# Designing a minibinder for a DUF1269 domain-containing protein

The target is a DUF1269 domain-containing protein from an Anaerolineales bacterium.

Target sequence: MSTLLVLTFDNKTGARVMVDQVQTLQRQQLITLADAATVIRQEDGRIKIKQLNNLVGAGAFGGAFWGLFVGTLFWSSWLDPAKADCAPPKTPNCGLDEAFMLEVHSAIKAGYSALFMIVAYVANEEVYVTLAENTATFQKAYLSPESEAMLSEAFGVVEEF

Starting binder: DISFSLIFNFSVEYALLYRRGASEEEYEKFVKEMEKYFGKEIAKPLLDYIKSVLKEFDEERRQ

Predicted complex (target, then binder):
């Protein structure tokens, strides 16, 4: 069972500083990350995404997942077309709901940074309390085993060639 | 209103098609579904973005 965490900071350096704290917690085996990335939202609204290879190596899902997920949150070309009469699309359900994604979108303003993490293991709930300190917002979403499997199929490391 | 979850779900579906080497017919069906929901004005640039991300990171994985 994996958890997606999003920690936001009201400056462009906060996410990078938090990576040091997370690295310490991981060395102490208090948290285990399956994947991670940082996001900086520039003053002009543009987004920089960096997968944290030093912290997680290749990661469970990798940079394409982060590019598409974060890109979805900040695609400023989205207009709201009045298409309310369409049948629901037959797309895979990845398990990340609209309310969570809207909260993350709203939390990361221009000049902010964020740390996104897929957490495979946490030793206790106090770890989350510690991580939430000194953040502007803290968002958490549970990934069902079905959603995990779908994302791994779409993005995961290809098994041995 | 922005439908983040639906946009991301379409992105995941395209990634699945891309990874398995889907047929031209399967890709055409996917594009038609995107156009039905988003309209061509939004579907085209969204698909181009999805393709660019997958191409960029596919090249990085191969190193």
């Amino acid at each position: 069972m994996s958890t997606l965490l999003v920690l936001t900071f009201d400056n462009k350096t906060g996410a990078r500083v938090m990576v040091d704290q997370v690295q310490t917690l991981q060395r102490q085996q208090l948290i285990t990350l399956a994947d991670a990335a940082t996001v900086i939202r520039q003053e002009d609204g543009r987004i920089k995404i960096k997968q944290l290879n030093n912290l997680v190596g290749a990661g469970a899902f990798g940079g394409a997942f982060w590019g598409l997920f974060v890109g979805t949150l900040f695609w400023s070309s989205w207009l709201d077309p009045a298409k309310a009469d369409c049948a629901p699309p037959k797309t895979p359900n990845c398990g990340l709901d609209e309310a969570f994604m809207l909260e993350v979108h709203s939390a990361i303003k221009a000049g902010y940074s964020a740390l996104f993490m897929i957490v495979a293991y946490v030793a206790n709930e106090e770890v989350y309390v510690t991580l939430a300190e000194n953040t502007a917002t803290f968002q958490k979403a549970y990934l069902s085993p079905e959603s995990e499997a779908m994302l791994s199929e779409a993005f995961g490391v290809v098994e041995e060639f | 209103d922005i439908s983040f979850s639906l946009i991301f779900n379409f992105s995941v579906e395209y990634a699945l098609l891309y990874r398995r080497g889907a047929s031209e017919e399967e890709y055409e069906k996917f594009v038609k579904e995107m156009e039905k929901y988003f309209g061509k004005e939004i579907a085209k640039p969204l698909l181009d973005y999805i393709k660019s991300v997958l191409k960029e990171f596919d090249e990085e994985r191969r190193q």

All structures and binding effects here are computed predictions, not experimental findings.

## The binder's N-terminal region and the Phe8 pocket

True or false: F8Y/F57L would outperform the starting binder? Binder Phe8, in helix 1, nestles among target Phe65, Leu68, Phe69, Thr72, Cys94 and Leu151, while Phe57, in helix 3, covers target Gly63 and Ala64.

False: it is predicted to underperform badly. Tyr8 trades target Leu68 and Leu151 for Leu96 and Met101, and Leu57 loses Gly63. A hydroxyl may be costly in so greasy a pocket, though either substitution could be responsible.

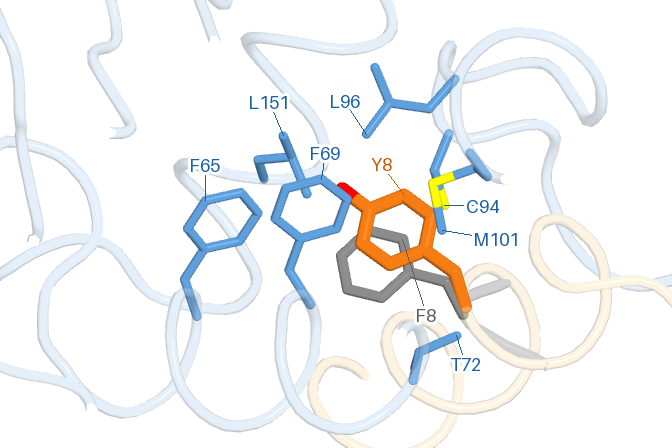
F8Y near target Phe65, Phe69 and Leu151, with the old side chain gray, the new one orange and target residues blue. These views use one predicted model apiece and draw its polar contacts as dashes; the text follows the consensus of the predictions, so the two can differ.

Is D1S/F4L enhancing, neutral or detrimental for predicted affinity? Binder Asp1 only grazes target Asp80. Phe4, early in helix 1, touches target Thr72, Leu73, Glu98, Met101, Leu102 and His105.

Enhancing, by prediction, so this becomes the working design. Ser1 has no lasting contact, while Leu4 keeps target Thr72, Met101, Leu102 and a backbone hydrogen bond to Glu98. Leucine may fit more comfortably, or removing an acid near target Asp80 may ease repulsion.

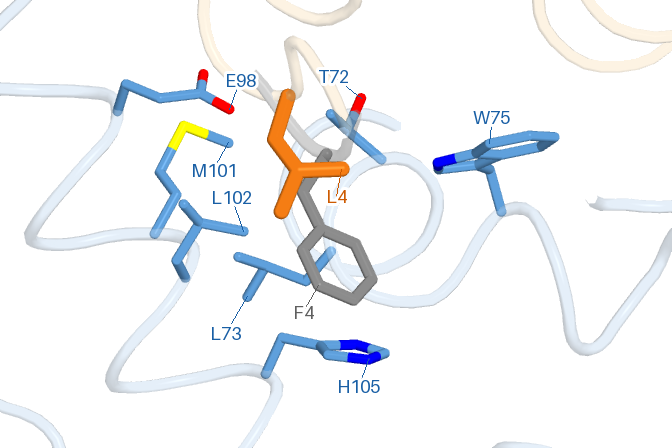
F4L beside target Thr72, Met101, Leu102 and His105.

## Helices 1 and 3 along the target's Thr72 and Trp75

Should I expect I42V/L46A to leave binding intact or change it? In binder helix 3, Leu46 rests against target Trp75, which Ile42 only brushes.

Predicted binding stays intact, and the working design stands. Val42 skims target Trp78, and Ala46 skims Trp75 and Trp78. Leucine's contact with the tryptophan appears dispensable.

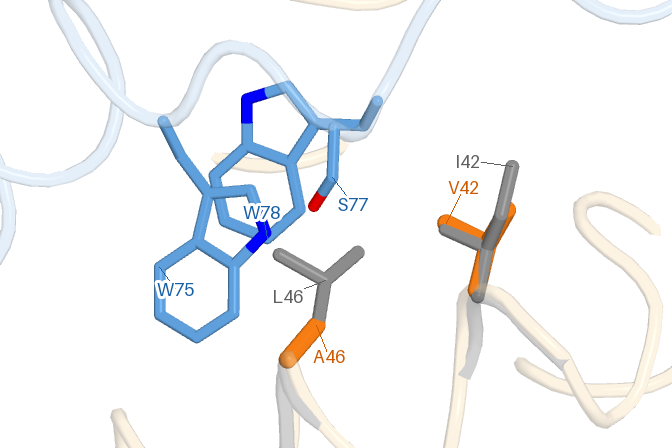
I42V/L46A near target Trp75 and Trp78, with the old binder overlaid on the new pose.

Would I7L/F57Y make the complex more or less stable? Binder Ile7, in helix 1, meets target Thr72 and Trp75, and Phe57 lies over target Gly63 and Ala64.

It is modelled as about equally stable, and the pair is not kept. Leu7 retains only target Thr72, while Tyr57 preserves both contacts. These conservative swaps probably leave the fit much as it was.

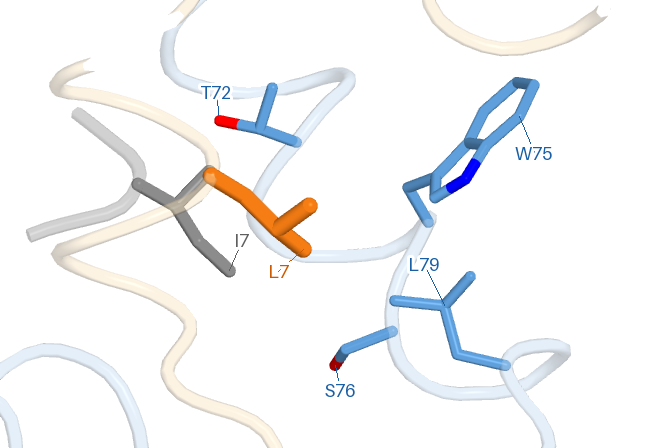
I7L beside target Thr72 and Trp75.

True or false: S3G/V12Q/L46D would beat the working design? Binder Ser3, just before helix 1, grazes target Glu98. Val12 sits against target Met150 and Leu151, and Leu46 against Trp75.

False: the prediction is far worse, and the variant has no reliable bound position from which to read contacts. Polar groups replace two hydrophobic contacts and glycine may loosen the helix start, but these possible causes cannot be separated.

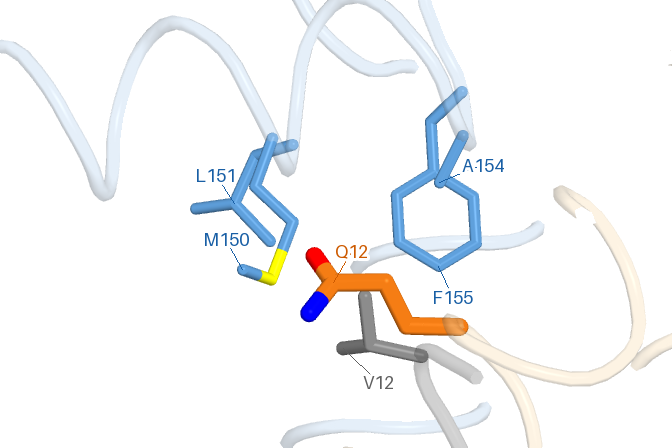
V12Q near target Met150 and Leu151, with the variant overlaid on the earlier design's pose.

How would you classify the effect of L4Y/S5A/Y37E on computed affinity? Binder Leu4 touches target Thr72, Met101 and Leu102. Ser5 hydrogen-bonds to target Glu98 through both backbone and side chain, and Tyr37, in helix 2, brushes target Pro89.

Detrimental, in the model. Tyr4 spreads onto target Leu73, Leu79 and His105, among others, but Ala5 keeps only the backbone bond, and Glu37 hovers near target Asp85. The missing serine hydroxyl, extra bulk at position 4 or neighboring acids could each contribute.

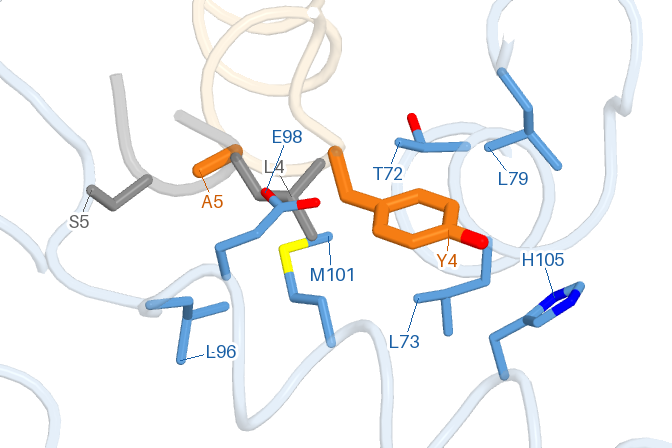
L4Y/S5A near target Leu73, Glu98, Met101 and His105.

Does L4M/I7T change predicted binding or leave it alone? Binder Leu4 lies against target Thr72, Met101 and Leu102, and Ile7 against Thr72 and Trp75.

Expected binding is essentially unchanged, so neither is adopted. Met4 exchanges target Thr72 for Leu73 and His105, while Thr7 touches Thr72 and Trp78. Flexible, hydrophobic methionine seems a fair stand-in for leucine.

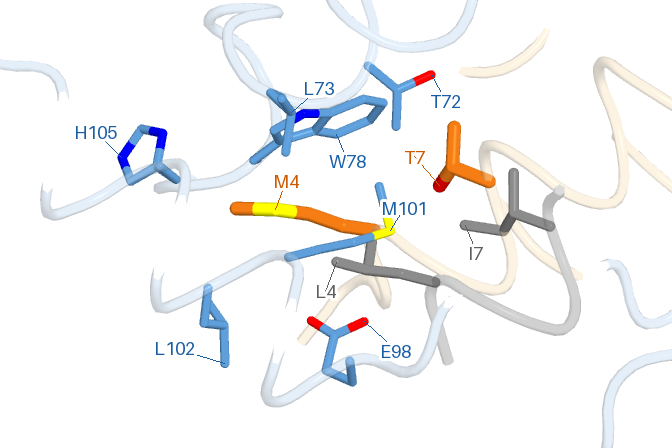
L4M/I7T near target Thr72, Trp78, Met101 and Leu102.

If L6I/K36I/L46K went into the binder, would the complex gain or lose stability? Binder Leu6 grazes target Thr91, Lys36 in helix 2 has no consistent partner, and Leu46 leans on target Trp75.

Neither: computed stability is about equal, and the working design stays. Both new isoleucines make only glancing contacts. Lys46 holds target Trp75 and hydrogen-bonds to Ser77, plausibly because its hydrocarbon stem mimics leucine while its charged tip finds a polar partner.

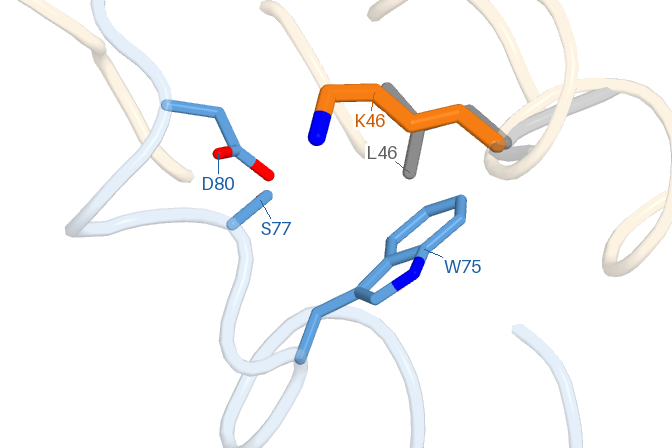
L46K near target Trp75 and Ser77, with the old binder overlaid on the new pose.

## The target helix around Leu68 and the patch at Met101

True or false: Y49F/F57H is predicted to outperform the working design? In binder helix 3, Tyr49 hydrogen-bonds to the backbone of target Gly67 and lies over Gly71, while Phe57 covers Gly63 and Ala64.

True, it is predicted to bind better and becomes the working design. Phe49 gives up the hydrogen bond but touches target Leu68, Gly71 and Trp75, and His57 keeps the old contacts. Glycines leave a flat surface that may suit a plain ring, although histidine could share the credit.

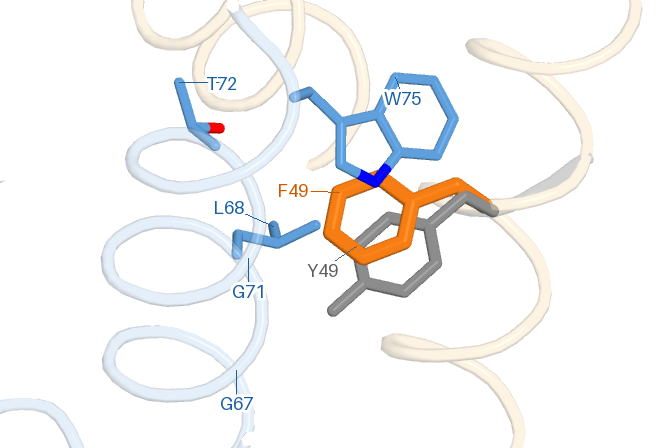
Y49F near target Gly67, Leu68, Gly71 and Trp75, with the old binder overlaid on the new pose.

Is F8S/Y37I/L46K enhancing, neutral or detrimental? Binder Phe8 fills the pocket lined by target Phe65, Leu68, Phe69 and Leu151. Tyr37 meets target Ala84 and Pro89, and Leu46 meets Trp75.

Strongly detrimental to predicted affinity. Ser8 and Ile37 scarcely reach the target, and Lys46 moves to target Ser77 and Trp78. The binder shifts, and its Ser5 loses the bonds to target Glu98. Since L46K was tolerated earlier, the emptied pocket is the likeliest cause, perhaps compounded by losing Tyr37.

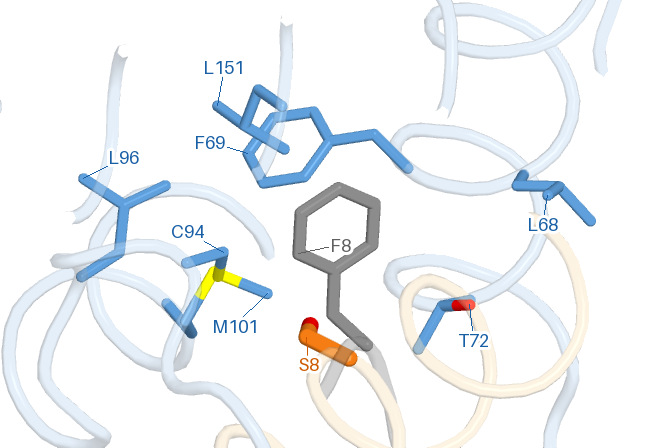
F8S among target Leu68, Phe69, Cys94 and Leu151.

Should I expect L4E/L46V to preserve binding or alter it? Binder Leu4 contacts target Thr72, Met101 and Leu102, and Leu46 contacts Trp75.

Expect it to alter modelled binding for the worse. Glu4 touches target Leu73 and Met101 and hydrogen-bonds to His105, but loses Thr72 and Leu102. Val46 only skims target Trp75 and Trp78. Alanine was tolerated at 46, so suspicion falls on placing a charge against a hydrophobic patch, close to target Glu98.

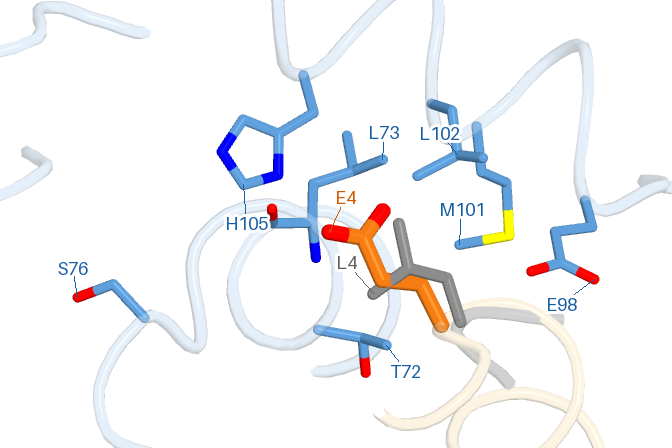
L4E near target Glu98, Met101, Leu102 and His105.

## The target's loops and C-terminal helix

Would the complex be more or less stable with L16H/E41D? Binder Leu16, late in helix 1, touches target Glu153 and Ala154. Glu41, in helix 3, makes no sustained contact.

Predicted stability is about the same, and the pair is set aside. His16 keeps both neighbors and Asp41 stays clear of the target, suggesting that position 16 is exposed enough to accept a polar ring.

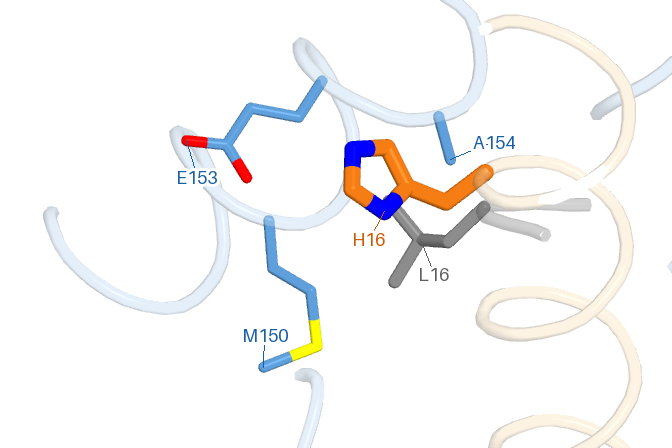
L16H beside target Glu153 and Ala154.

True or false: N9D/V53T would outdo the working design? Binder Asn9 touches target Pro92 and hydrogen-bonds to the Cys94 backbone. Val53, in helix 3, meets target Ala64, Gly67 and Leu68.

False: the two tie in the prediction, so nothing is carried forward. Asp9 preserves the bond and adds target Asn93, while Thr53 loses only Ala64. Each resembles its predecessor in shape, which probably explains the tolerance.

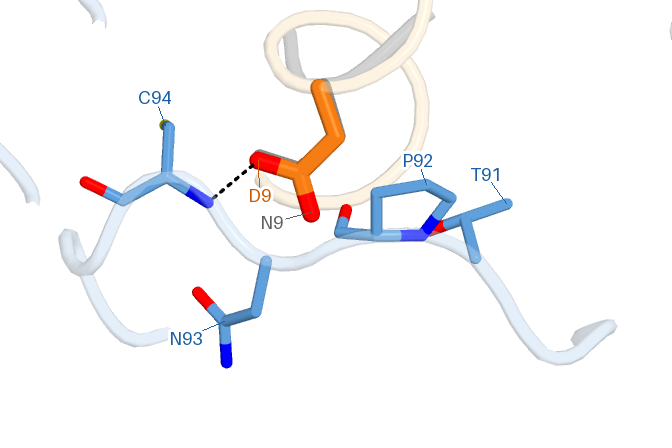
N9D beside target Pro92, Asn93 and Cys94.

How should I2Y/F38W be classified for modelled affinity? Binder Ile2, in the N-terminal loop, touches target Ser76, while Phe38, in helix 2, has no regular target partner.

Neutral, as computed, and the working design is retained. Tyr2 settles against target Pro81 and Trp38 brushes Ala82. Larger rings seem to gain little along this loop.

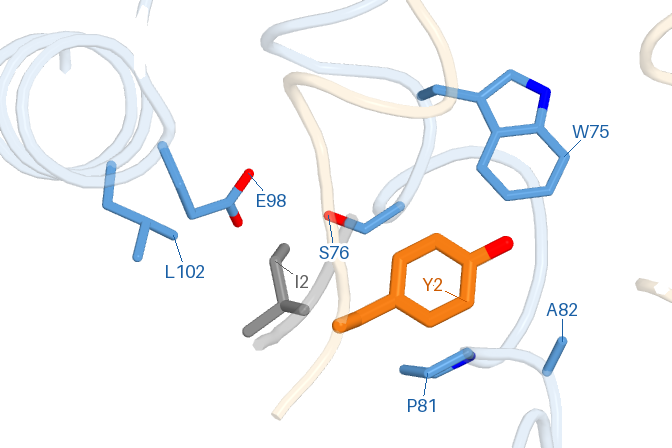
I2Y near target Ser76, Pro81 and Ala82.

Is L16I/E60T expected to leave binding intact? Binder Leu16 rests on target Glu153 and Ala154, and Glu60, at the end of helix 3, grazes target Gln51 and Gly63.

Yes, predicted binding holds, and the pair is not taken up. Ile16 has the same partners as leucine, while Thr60 drifts out of contact. The glutamate's faint contacts apparently add little here.

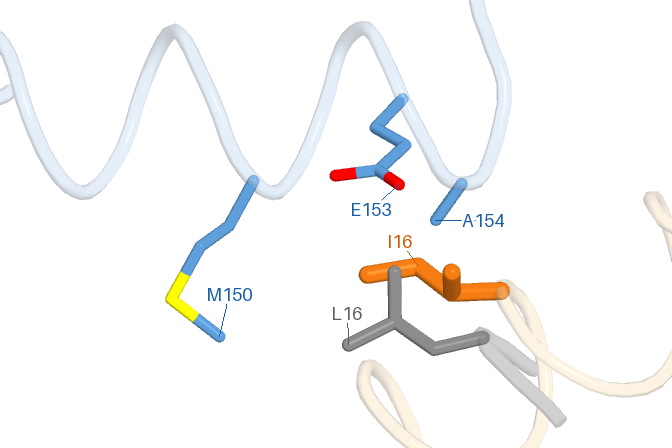
L16I near target Met150, Glu153 and Ala154.

Would S11E/I42Y/F49V stabilize or destabilize the complex? Binder Ser11 touches target Leu68, Ile42 touches Leu79, and Phe49 spans Leu68, Gly71 and Trp75.

It is modelled as about equally stable and is not kept. Val49 retains only a trace of contact with target Leu68. However, Glu11 adds a hydrogen bond to target Thr72, and Tyr42 meets Trp78, Asp80 and Pro81. Gains may offset losses, so the tie does not show that Phe49 is expendable.

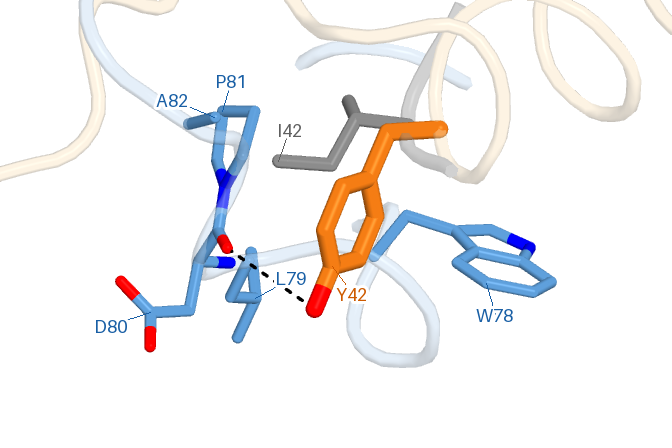
I42Y beside target Trp78, Asp80 and Pro81.

True or false: A15H/R61E would outperform the working design? Binder Ala15, in helix 1, tucks against target Phe155, which Arg61 in the binder's tail just reaches.

False, it is predicted to underperform. His15 keeps target Phe155 and hydrogen-bonds to the Ala154 backbone, while Glu61 disengages. Binder Val12, Phe49 and Val53 each lose a contact. Histidine may crowd a snug spot, or the new acid may be unwelcome near the target's acidic C-terminus.

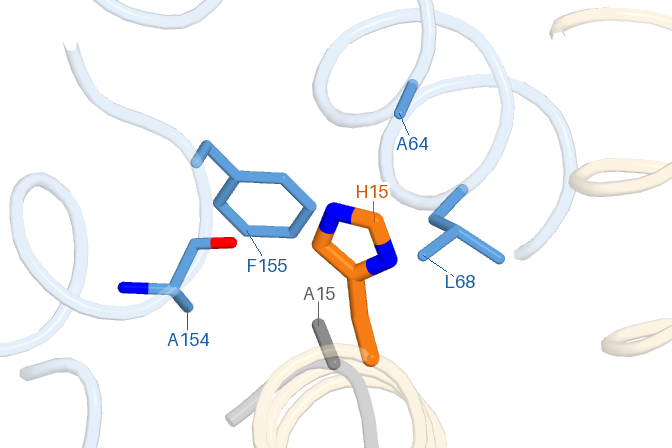
A15H near target Ala154 and Phe155.

Is L16I/L46Y/D58A enhancing, neutral or detrimental? Binder Leu16 touches target Glu153 and Ala154, Leu46 touches Trp75, and Asp58, in helix 3, has no stable partner.

Enhancing for predicted affinity, and all three are kept. Ile16 holds the same contacts and Ala58 makes none, whereas Tyr46 lies against target Trp75 and Thr72 and hydrogen-bonds to the threonine. L16I appeared in an earlier tie, making tyrosine the likelier contributor, though alanine may also steady the helix.

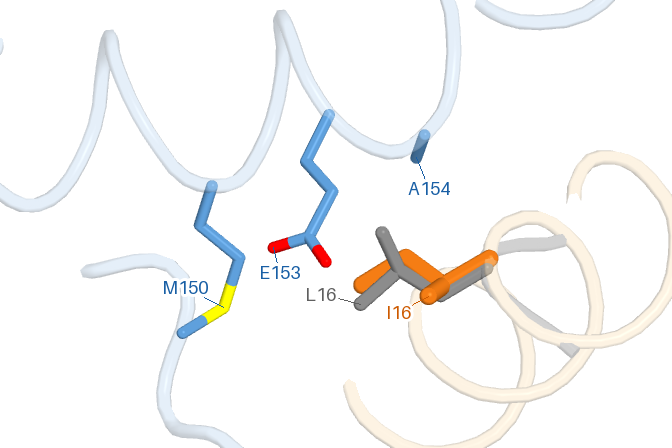
L16I beside target Met150, Glu153 and Ala154.

## What this target wants from a binder

The best design overall carries D1S/F4L/L16I/L46Y/Y49F/F57H/D58A. It is predicted to bind far better than the starting binder, with a confidently modelled interface.

Final binder: SISLSLIFNFSVEYAILYRRGASEEEYEKFVKEMEKYFGKEIAKPYLDFIKSVLKEHAEERRQ

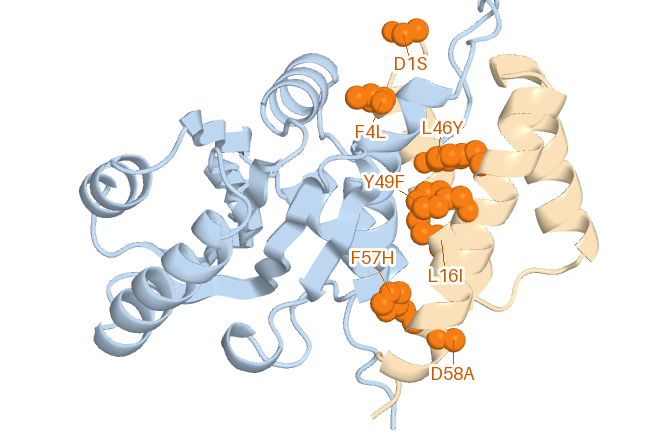
The final complex, with the target pale blue, the binder pale orange and side chains that differ from the start as orange spheres.

The predictions favor a hydrophobic core on binder helix 1: phenylalanine at 8 in the pocket around target Phe65 and Phe69, leucine or methionine at 4 against Met101 and Leu102, valine at 12 by Met150 and Leu151, and a small residue at 15 against Phe155. Around it, binder Ser5 hydrogen-bonds to target Glu98, Asn9 to the Cys94 backbone, and Arg19 to the backbone near Glu153.

On binder helix 3 they favor rings: tyrosine at 46 between target Thr72 and Trp75, phenylalanine at 49 over Leu68 and Gly71, and histidine at 57 over Gly63 and Ala64. Binder positions 2, 7, 16 and 42 appear forgiving.

They argue against tyrosine or serine at 8, glutamate or tyrosine at 4, glutamine at 12, histidine at 15 and the loss of Ser5 or Tyr37. Every round combined substitutions, so these preferences remain inferences. New hydrogen bonds also appear in designs predicted to be weaker, and seem a poor trade when they disturb the hydrophobic fit.